User: The target is an N-acetylglutamate synthase-like GNAT family acetyltransferase from Bacteroidota.

Target sequence: MNSAIVIRKYKREDKDALLKIMHNNVPKYFAETEIDDYEEYLDNEVQDYYVAIMDEKIIAGAGINYDKDKQLAKISWDLVDTGYHHQGIGSLLLNHRLEVISAKKNIKSIIVRTSQHAYEFYEKKGFKLLERHINYWAEGFHMYKMSYSKLQSS

Starting minibinder: MTEEERRIAEGERLADEFFAEVEQIQADHAAARARSGDPAAPLKTFKRRVRAAYRRVFASGPEPPYISLVEEHMEQVIYEARQEYMRQQQ

Structure prediction before any mutation:
């Protein structure tokens, strides 16, 4: 039996499931203080946010935010249920979003600001490190600003 | 004054309103930290207030040509408050 993964747009009723996933990722993958940041994001800052569903259960969330002139796409708030790590869920969500971004004519760059825990994942996906800031998110949680190096310009 | 010049001037005035509001929020934050036994609660309130002010000030008004720099300033102010919080936990 194959478990199909469905990716769809976030909707408001998904919030509590995503917050539970966020809580389960704390403290290993996110700092405690980032829970409030994620809730604020889900309430007020979502633009293109996606959920991954397996067996009718939300198991991951990931998004895209754009700057005001729609030339910069920002990979935003990727998280996967800890029970589903290392199963390619993060790659599916990233590939989906890269496809969405590639369809937009005005996007000139794609960045992510992530932690040391996801740095190697993005590196393997074609992102290159631009900046690193120690303890940016919280004590022990460093910020890695990375840019997608394979973006084709027209 | 042209329509575009009026819109730019109004956007710059709104940016100044945002900067002034952030200064007040920073003052309120300093007072809240001095009173609080749980420093995480003031930080949460500070971040929420700064982001809400940005959204409200620019909701239906024009934006200055440098709106990306205003957004960067917002993120810098939040970053600095976060760094101060971390220093107090050590």
């Amino acid at each position: 039996m194959n478990s199909a993964i469905v990716i769809r747009k976030y909707k408001r009723e998904d919030k509590d499931a995503l917050l539970k996933i966020m809580h389960n990722n704390v403290p290993k993958y996110f700092a405690e203080t980032e829970i409030d940041d994620y809730e604020e994001y889900l309430d007020n800052e979502v633009q293109d946010y996606y959920v991954a569903i397996m067996d009718e259960k939300i198991i991951a969330g990931a998004g895209i935010n754009y700057d005001k002139d729609k030339q910069l796409a920002k990979i935003s708030w990727d998280l996967v249920d800890t029970g589903y790590h290392h199963q390619g869920i993060g790659s599916l969500l990233l590939n989906h979003r890269l496809e969405v971004i590639s369809a937009k004519k005005n996007i000139k760059s794609i960045i992510v600001r992530t932690s040391q825990h996801a740095y190697e994942f993005y590196e393997k996906k074609g992102f290159k490190l631009l900046e690193r800031h120690i303890n940016y998110w919280a004590e022990g949680f460093h910020m890695y600003k990375m840019s997608y190096s394979k973006l084709q310009s027209s | 004054m042209t329509e575009e010049e009026r819109r730019i001037a109004e956007g710059e005035r709104l940016a100044d309103e945002f900067f002034a509001e952030v200064e007040q929020i920073q003052a309120d934050h300093a007072a809240a930290r001095a009173r609080s036994g749980d420093p995480a609660a003031p930080l949460k309130t500070f971040k929420r207030r700064v982001r809400a002010a940005y959204r409200r000030v620019f909701a239906s008004g024009p934006e200055p040509p440098y709106i990306s720099l205003v957004e960067e300033h917002m993120e810098q102010v939040i970053y600095e408050a976060r760094q101060e919080y971390m220093r107090q936990q050590q």

All structures and binding effects discussed here are computed, not measured.

The first step is R55D in the binder. What happens?

Expert: Predicted binding is much weaker. In the binder's second helix, R55 forms salt bridges with the target's E40 and E45 and rests against N44. Aspartate probably repels those acids, and the model cannot place the variant reliably.

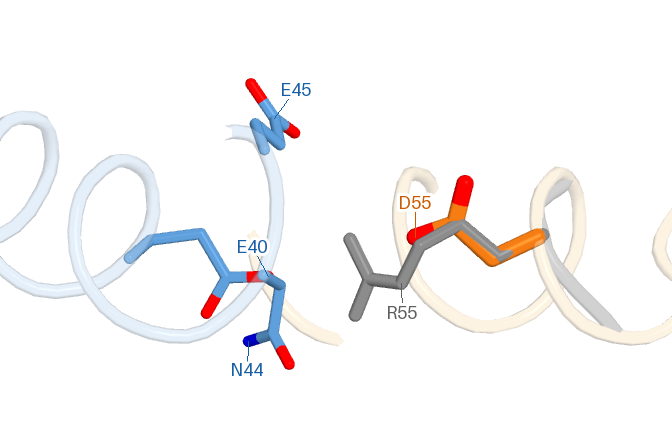
R55D is overlaid on the earlier pose near target E40, N44 and E45, with the old side chain gray, the new orange and the target blue. The close-ups each come from a single predicted structure, whose polar contacts are dashed; a bond that most other predictions lack is treated as absent in the text.

User: What about K44M, in the same helix?

Expert: It comes out behind in the prediction. Methionine still touches the target's D36 but cannot keep lysine's salt bridge to it, and binder M86 loses contact with target E139.

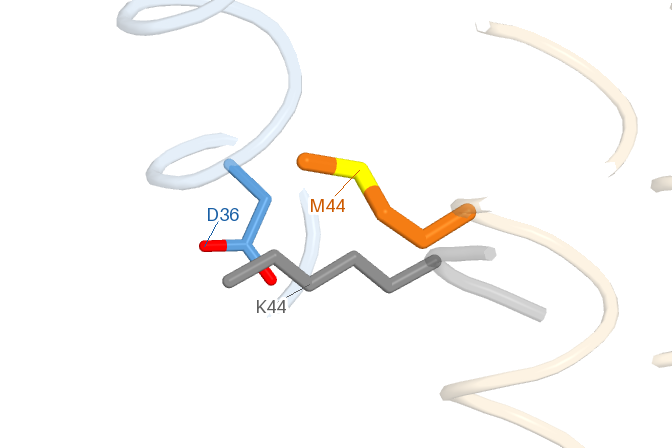
K44M is shown beside target D36.

User: And K44V?

Expert: Predicted binding is stronger, making this the current lead. Valine also touches target D36 without a salt bridge, but binder R48 now pairs with D36 and E40. The shorter side chain may leave room for that arginine.

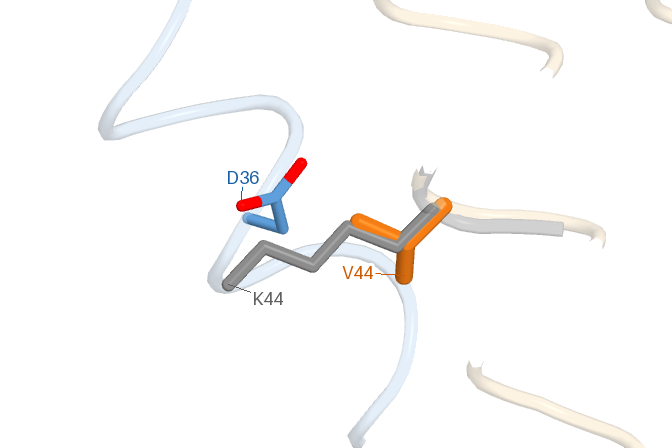
K44V is shown beside target D36.

User: What does M86R do in the third helix?

Expert: It falls far behind the current lead in the prediction, with no dependable pose. M86 nestles against the target's N135, A138 and E139, a loop that may suit an uncharged side chain despite its glutamate.

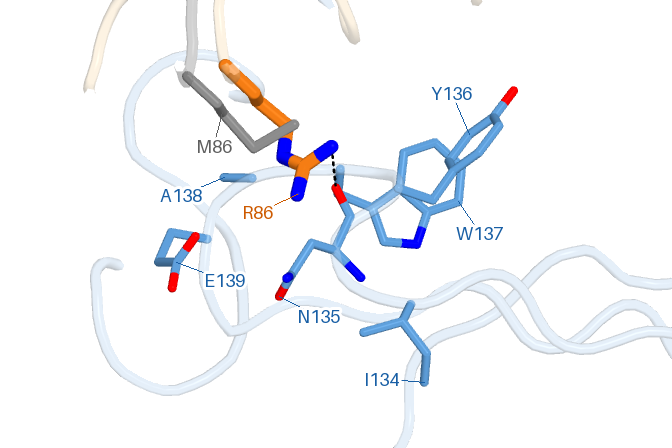
M86R faces the target loop from I134 to E139.

User: How does R48P/R51L/R55M fare?

Expert: Predicted binding is far weaker, and no reliable pose emerges. The binder loses the R48 and R55 salt bridges to target D36, E40 and E45, while R51 only grazed the target. Proline may also disrupt the helix, but the mutations' effects cannot be separated.

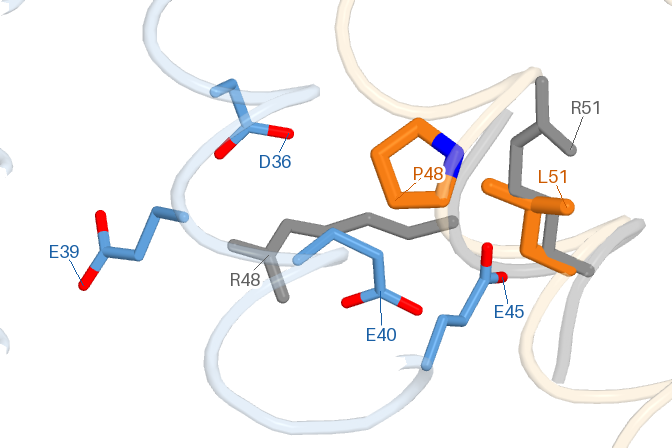
R48P and R51L are overlaid on the earlier pose near target D36, E40 and E45.

User: What about E63A, in the loop after the second helix?

Expert: The prediction is essentially unchanged, so the current lead stays. Alanine touches target K68 but gives up the salt bridge, and binder Y54 loses contact there too. A new backbone hydrogen bond from binder F58 to K68 may compensate.

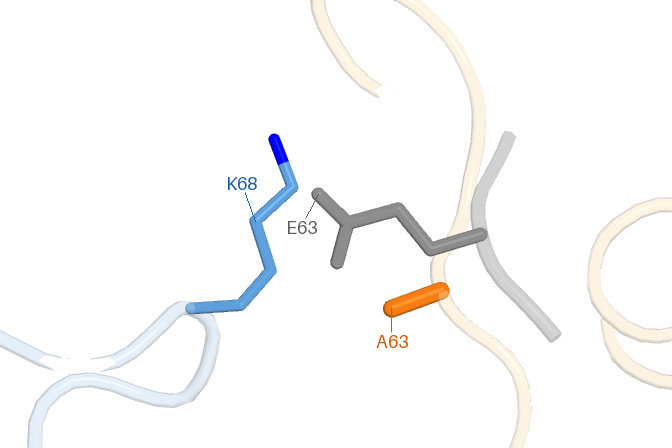
E63A is shown beside target K68.

User: And Y79W, in the third helix?

Expert: Predicted binding is weaker. Both tyrosine and tryptophan lie against the target's Y136, so the contacts do not explain the difference.

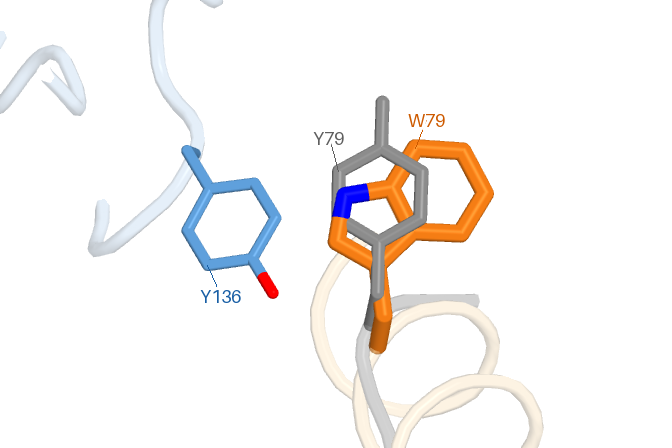
Y79W is shown beside target Y136.

User: What happens with K47T/Y79V/R82F?

Expert: This comes out far behind in the prediction, with its placement uncertain. Binder K47 had a salt bridge to target D37 and a hydrogen bond to the T33 backbone. Binder Y79 and R82 leaned on target Y136, with R82 also bonding to its backbone. Any of these mutations could contribute.

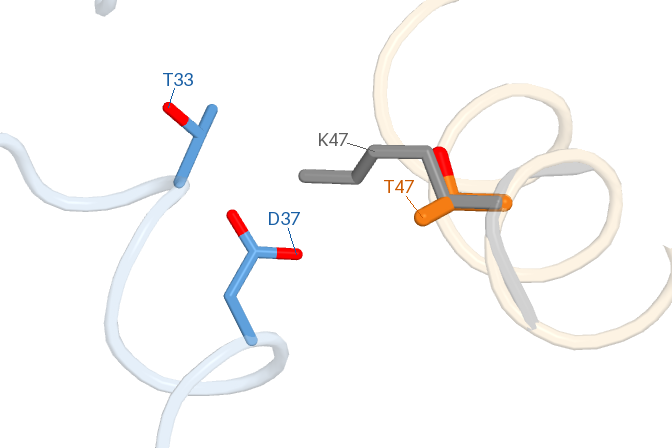
K47T is overlaid on the earlier pose near target T33 and D37.

User: What about F58Y, in the second helix?

Expert: It comes out ahead in the prediction and becomes the current lead. Phenylalanine had no lasting target contact, whereas tyrosine hydrogen-bonds to target Q47, presumably through its hydroxyl. It also rests on target K68 and makes a backbone hydrogen bond there. Binder Y54 and E63 let go of K68, while binder E75 gains a salt bridge to target R113.

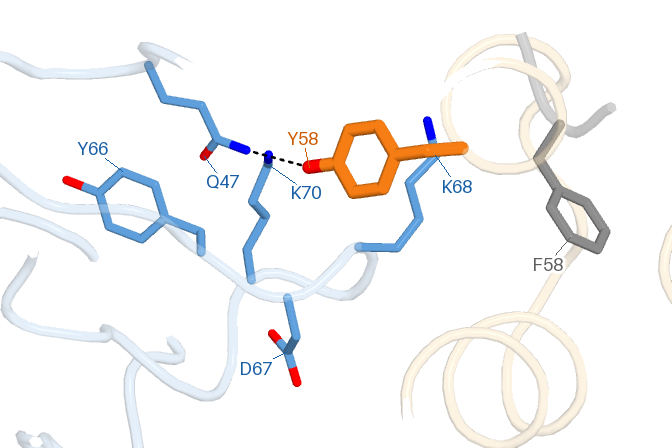
F58Y is shown among target Q47, Y66, D67 and K68.

User: And R55Y/Y58E/R82F?

Expert: Predicted binding is much weaker, with no trustworthy pose. The step replaces the binder residues that held target E40 and E45, Q47 and K68, and Y136 and W137. Disturbing several patches together plausibly explains the drop, without singling out one mutation.

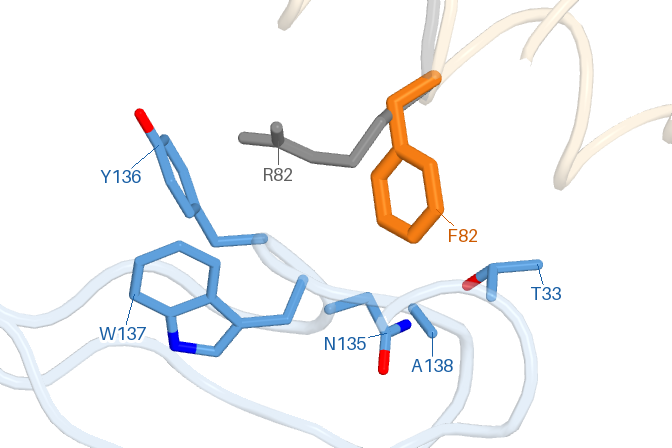
R82F is overlaid on the earlier pose near target Y136 and W137.

User: How does E4R/M74K/E75D do?

Expert: Predicted binding is stronger, and all three mutations join the current lead. Binder positions 4 and 74, in the first and third helices, make no stable target contact before or after. D75 keeps the salt bridge to target R113, and binder R51 takes over from R48 in pairing with target E40. Added positive charge may suit this acidic surface, but no mutation earns the credit alone.

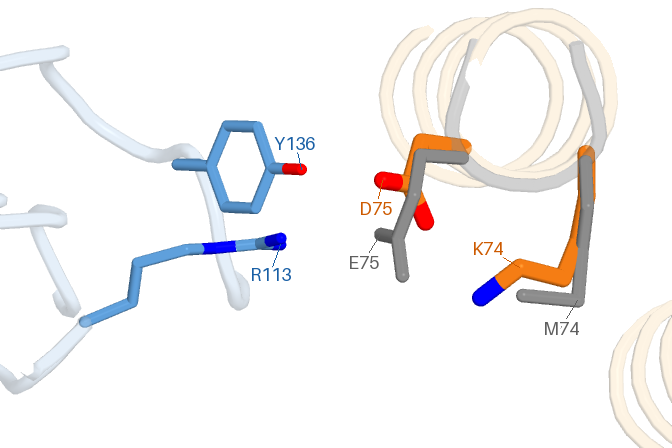
E75D and M74K are shown with target R113 and Y136.

User: What does R51E do?

Expert: It lands far behind in the prediction and cannot be placed with confidence. Binder R51 now forms salt bridges with target D37 and E40, which would probably repel a glutamate.

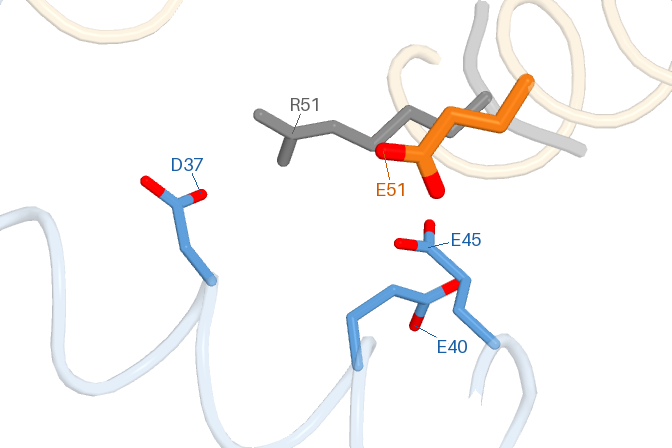
R51E is shown with target D37, E40 and E45.

User: And R51Q/A52S/D75E?

Expert: Predicted binding is far weaker. Binder Q51 touches target E45 instead of pairing with D37 and E40, and binder K47 loses its hydrogen bond to target T33. Binder position 52 stays out of steady contact, and E75 still pairs with target R113. Losing the arginine is the likeliest cause, though this step does not isolate it.

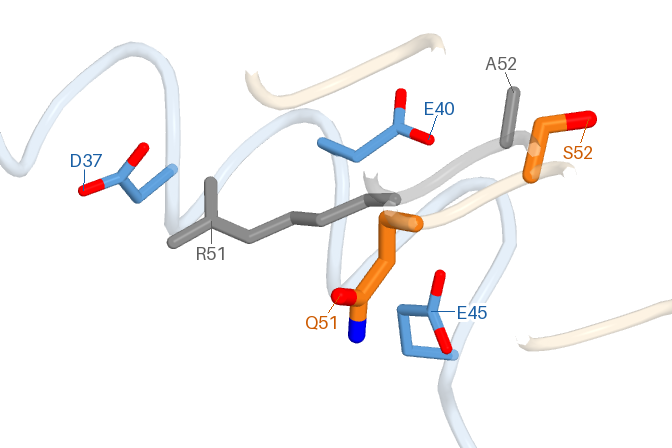
R51Q and A52S are shown with target D37, E40 and E45.

User: What about R55E?

Expert: The prediction puts it far behind. Arginine's salt bridges to target E40 and E45 give way to a negative charge close to E45, suggesting repulsion, as with aspartate. Binder R48 and R51 also lose their pairings with target D36 and E40, respectively.

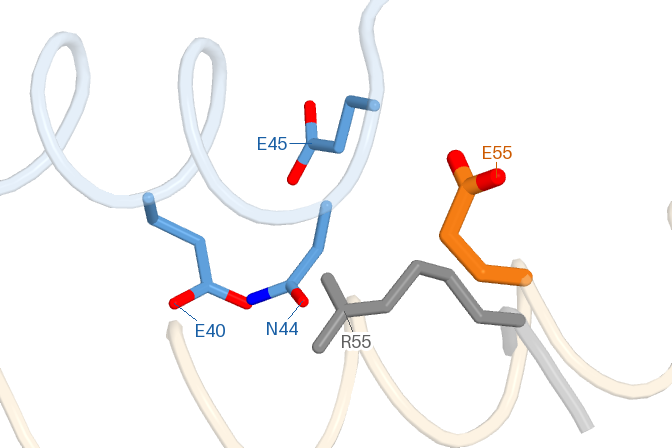
R55E is shown with target E40, N44 and E45.

User: How does V44I/R82L/Y85A fare?

Expert: Predicted binding is much weaker. Isoleucine keeps valine's contact with target D36, but binder L82 touches only W137, where arginine also reached Y136. Binder A85 loses tyrosine's contact with target T33, and M86 slips off N135. Reduced packing by the third helix may be responsible, though the mutations come together.

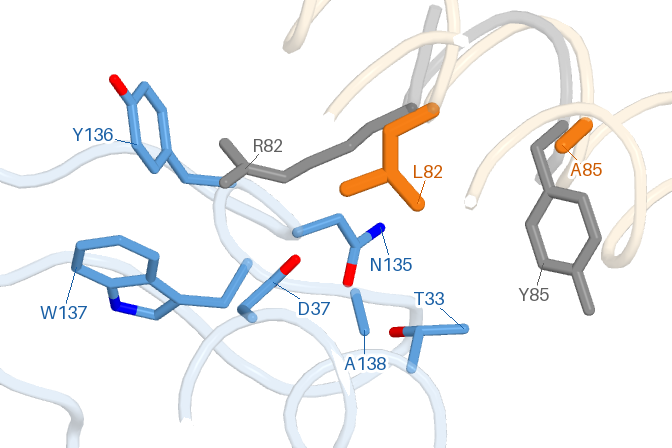
R82L and Y85A are shown with target T33, Y136 and W137.

User: And R48K?

Expert: It comes out far behind in the prediction, and the binder adopts a different pose. Arginine paired with target D36 and lay against E40, while lysine holds no lasting contact. Charge alone seems insufficient here, perhaps because arginine's reach and broad tip matter.

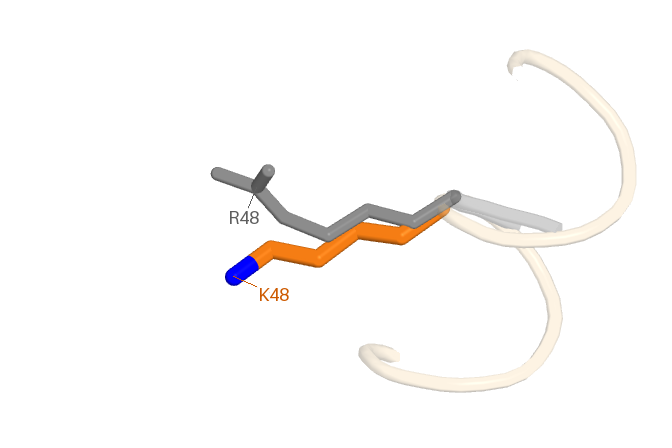
R48K is shown with the old binder overlaid on the new pose and no target residue close enough to draw.

User: What about Y79V alone?

Expert: Predicted binding is weaker. Valine still touches target Y136, while the salt bridge to target E40 passes from binder R51 to R48, and binder R82 gains one to D37. Since tryptophan also fell behind, tyrosine's size and shape may fit best, though the contacts leave this unsettled.

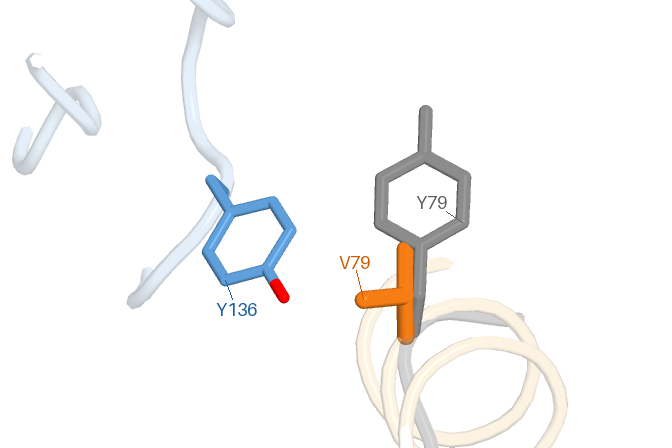
Y79V is shown beside target Y136.

User: Which design is best overall, and what does this target want?

Expert: The best carries E4R/K44V/F58Y/M74K/E75D. It comes out far ahead of the start in the prediction, with a confidently modelled interface.

Final sequence: MTERERRIAEGERLADEFFAEVEQIQADHAAARARSGDPAAPLVTFKRRVRAAYRRVYASGPEPPYISLVEEHKDQVIYEARQEYMRQQQ

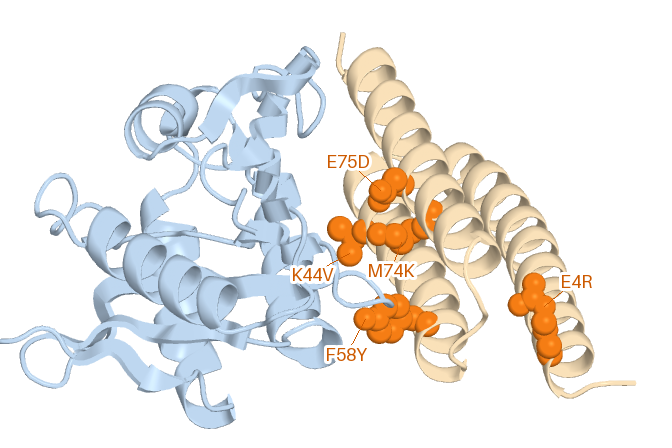
The final complex shows the target in pale blue, the binder in pale orange and the mutated side chains as orange spheres.

The predictions favor a positively charged face on the binder's second helix, with K47, R48, R51 and R55 meeting the target's D36, D37, E40 and E45. Beside it, they prefer a compact valine at binder position 44 and a tyrosine at 58, near target Q47 and K68.

In the binder's third helix, they favor keeping Y79, R82 and M86 against the target's N135 to E139 loop, where Q83 adds a hydrogen bond to the backbone. Binder Y85 covers target T33, and the acidic E71 and D75 pair with target K74 and R113, although some of these residues are never tested alone.

The predictions argue against acids at binder positions 51 and 55, lysine at 48, arginine at 86, methionine at 44, and tryptophan or valine at 79.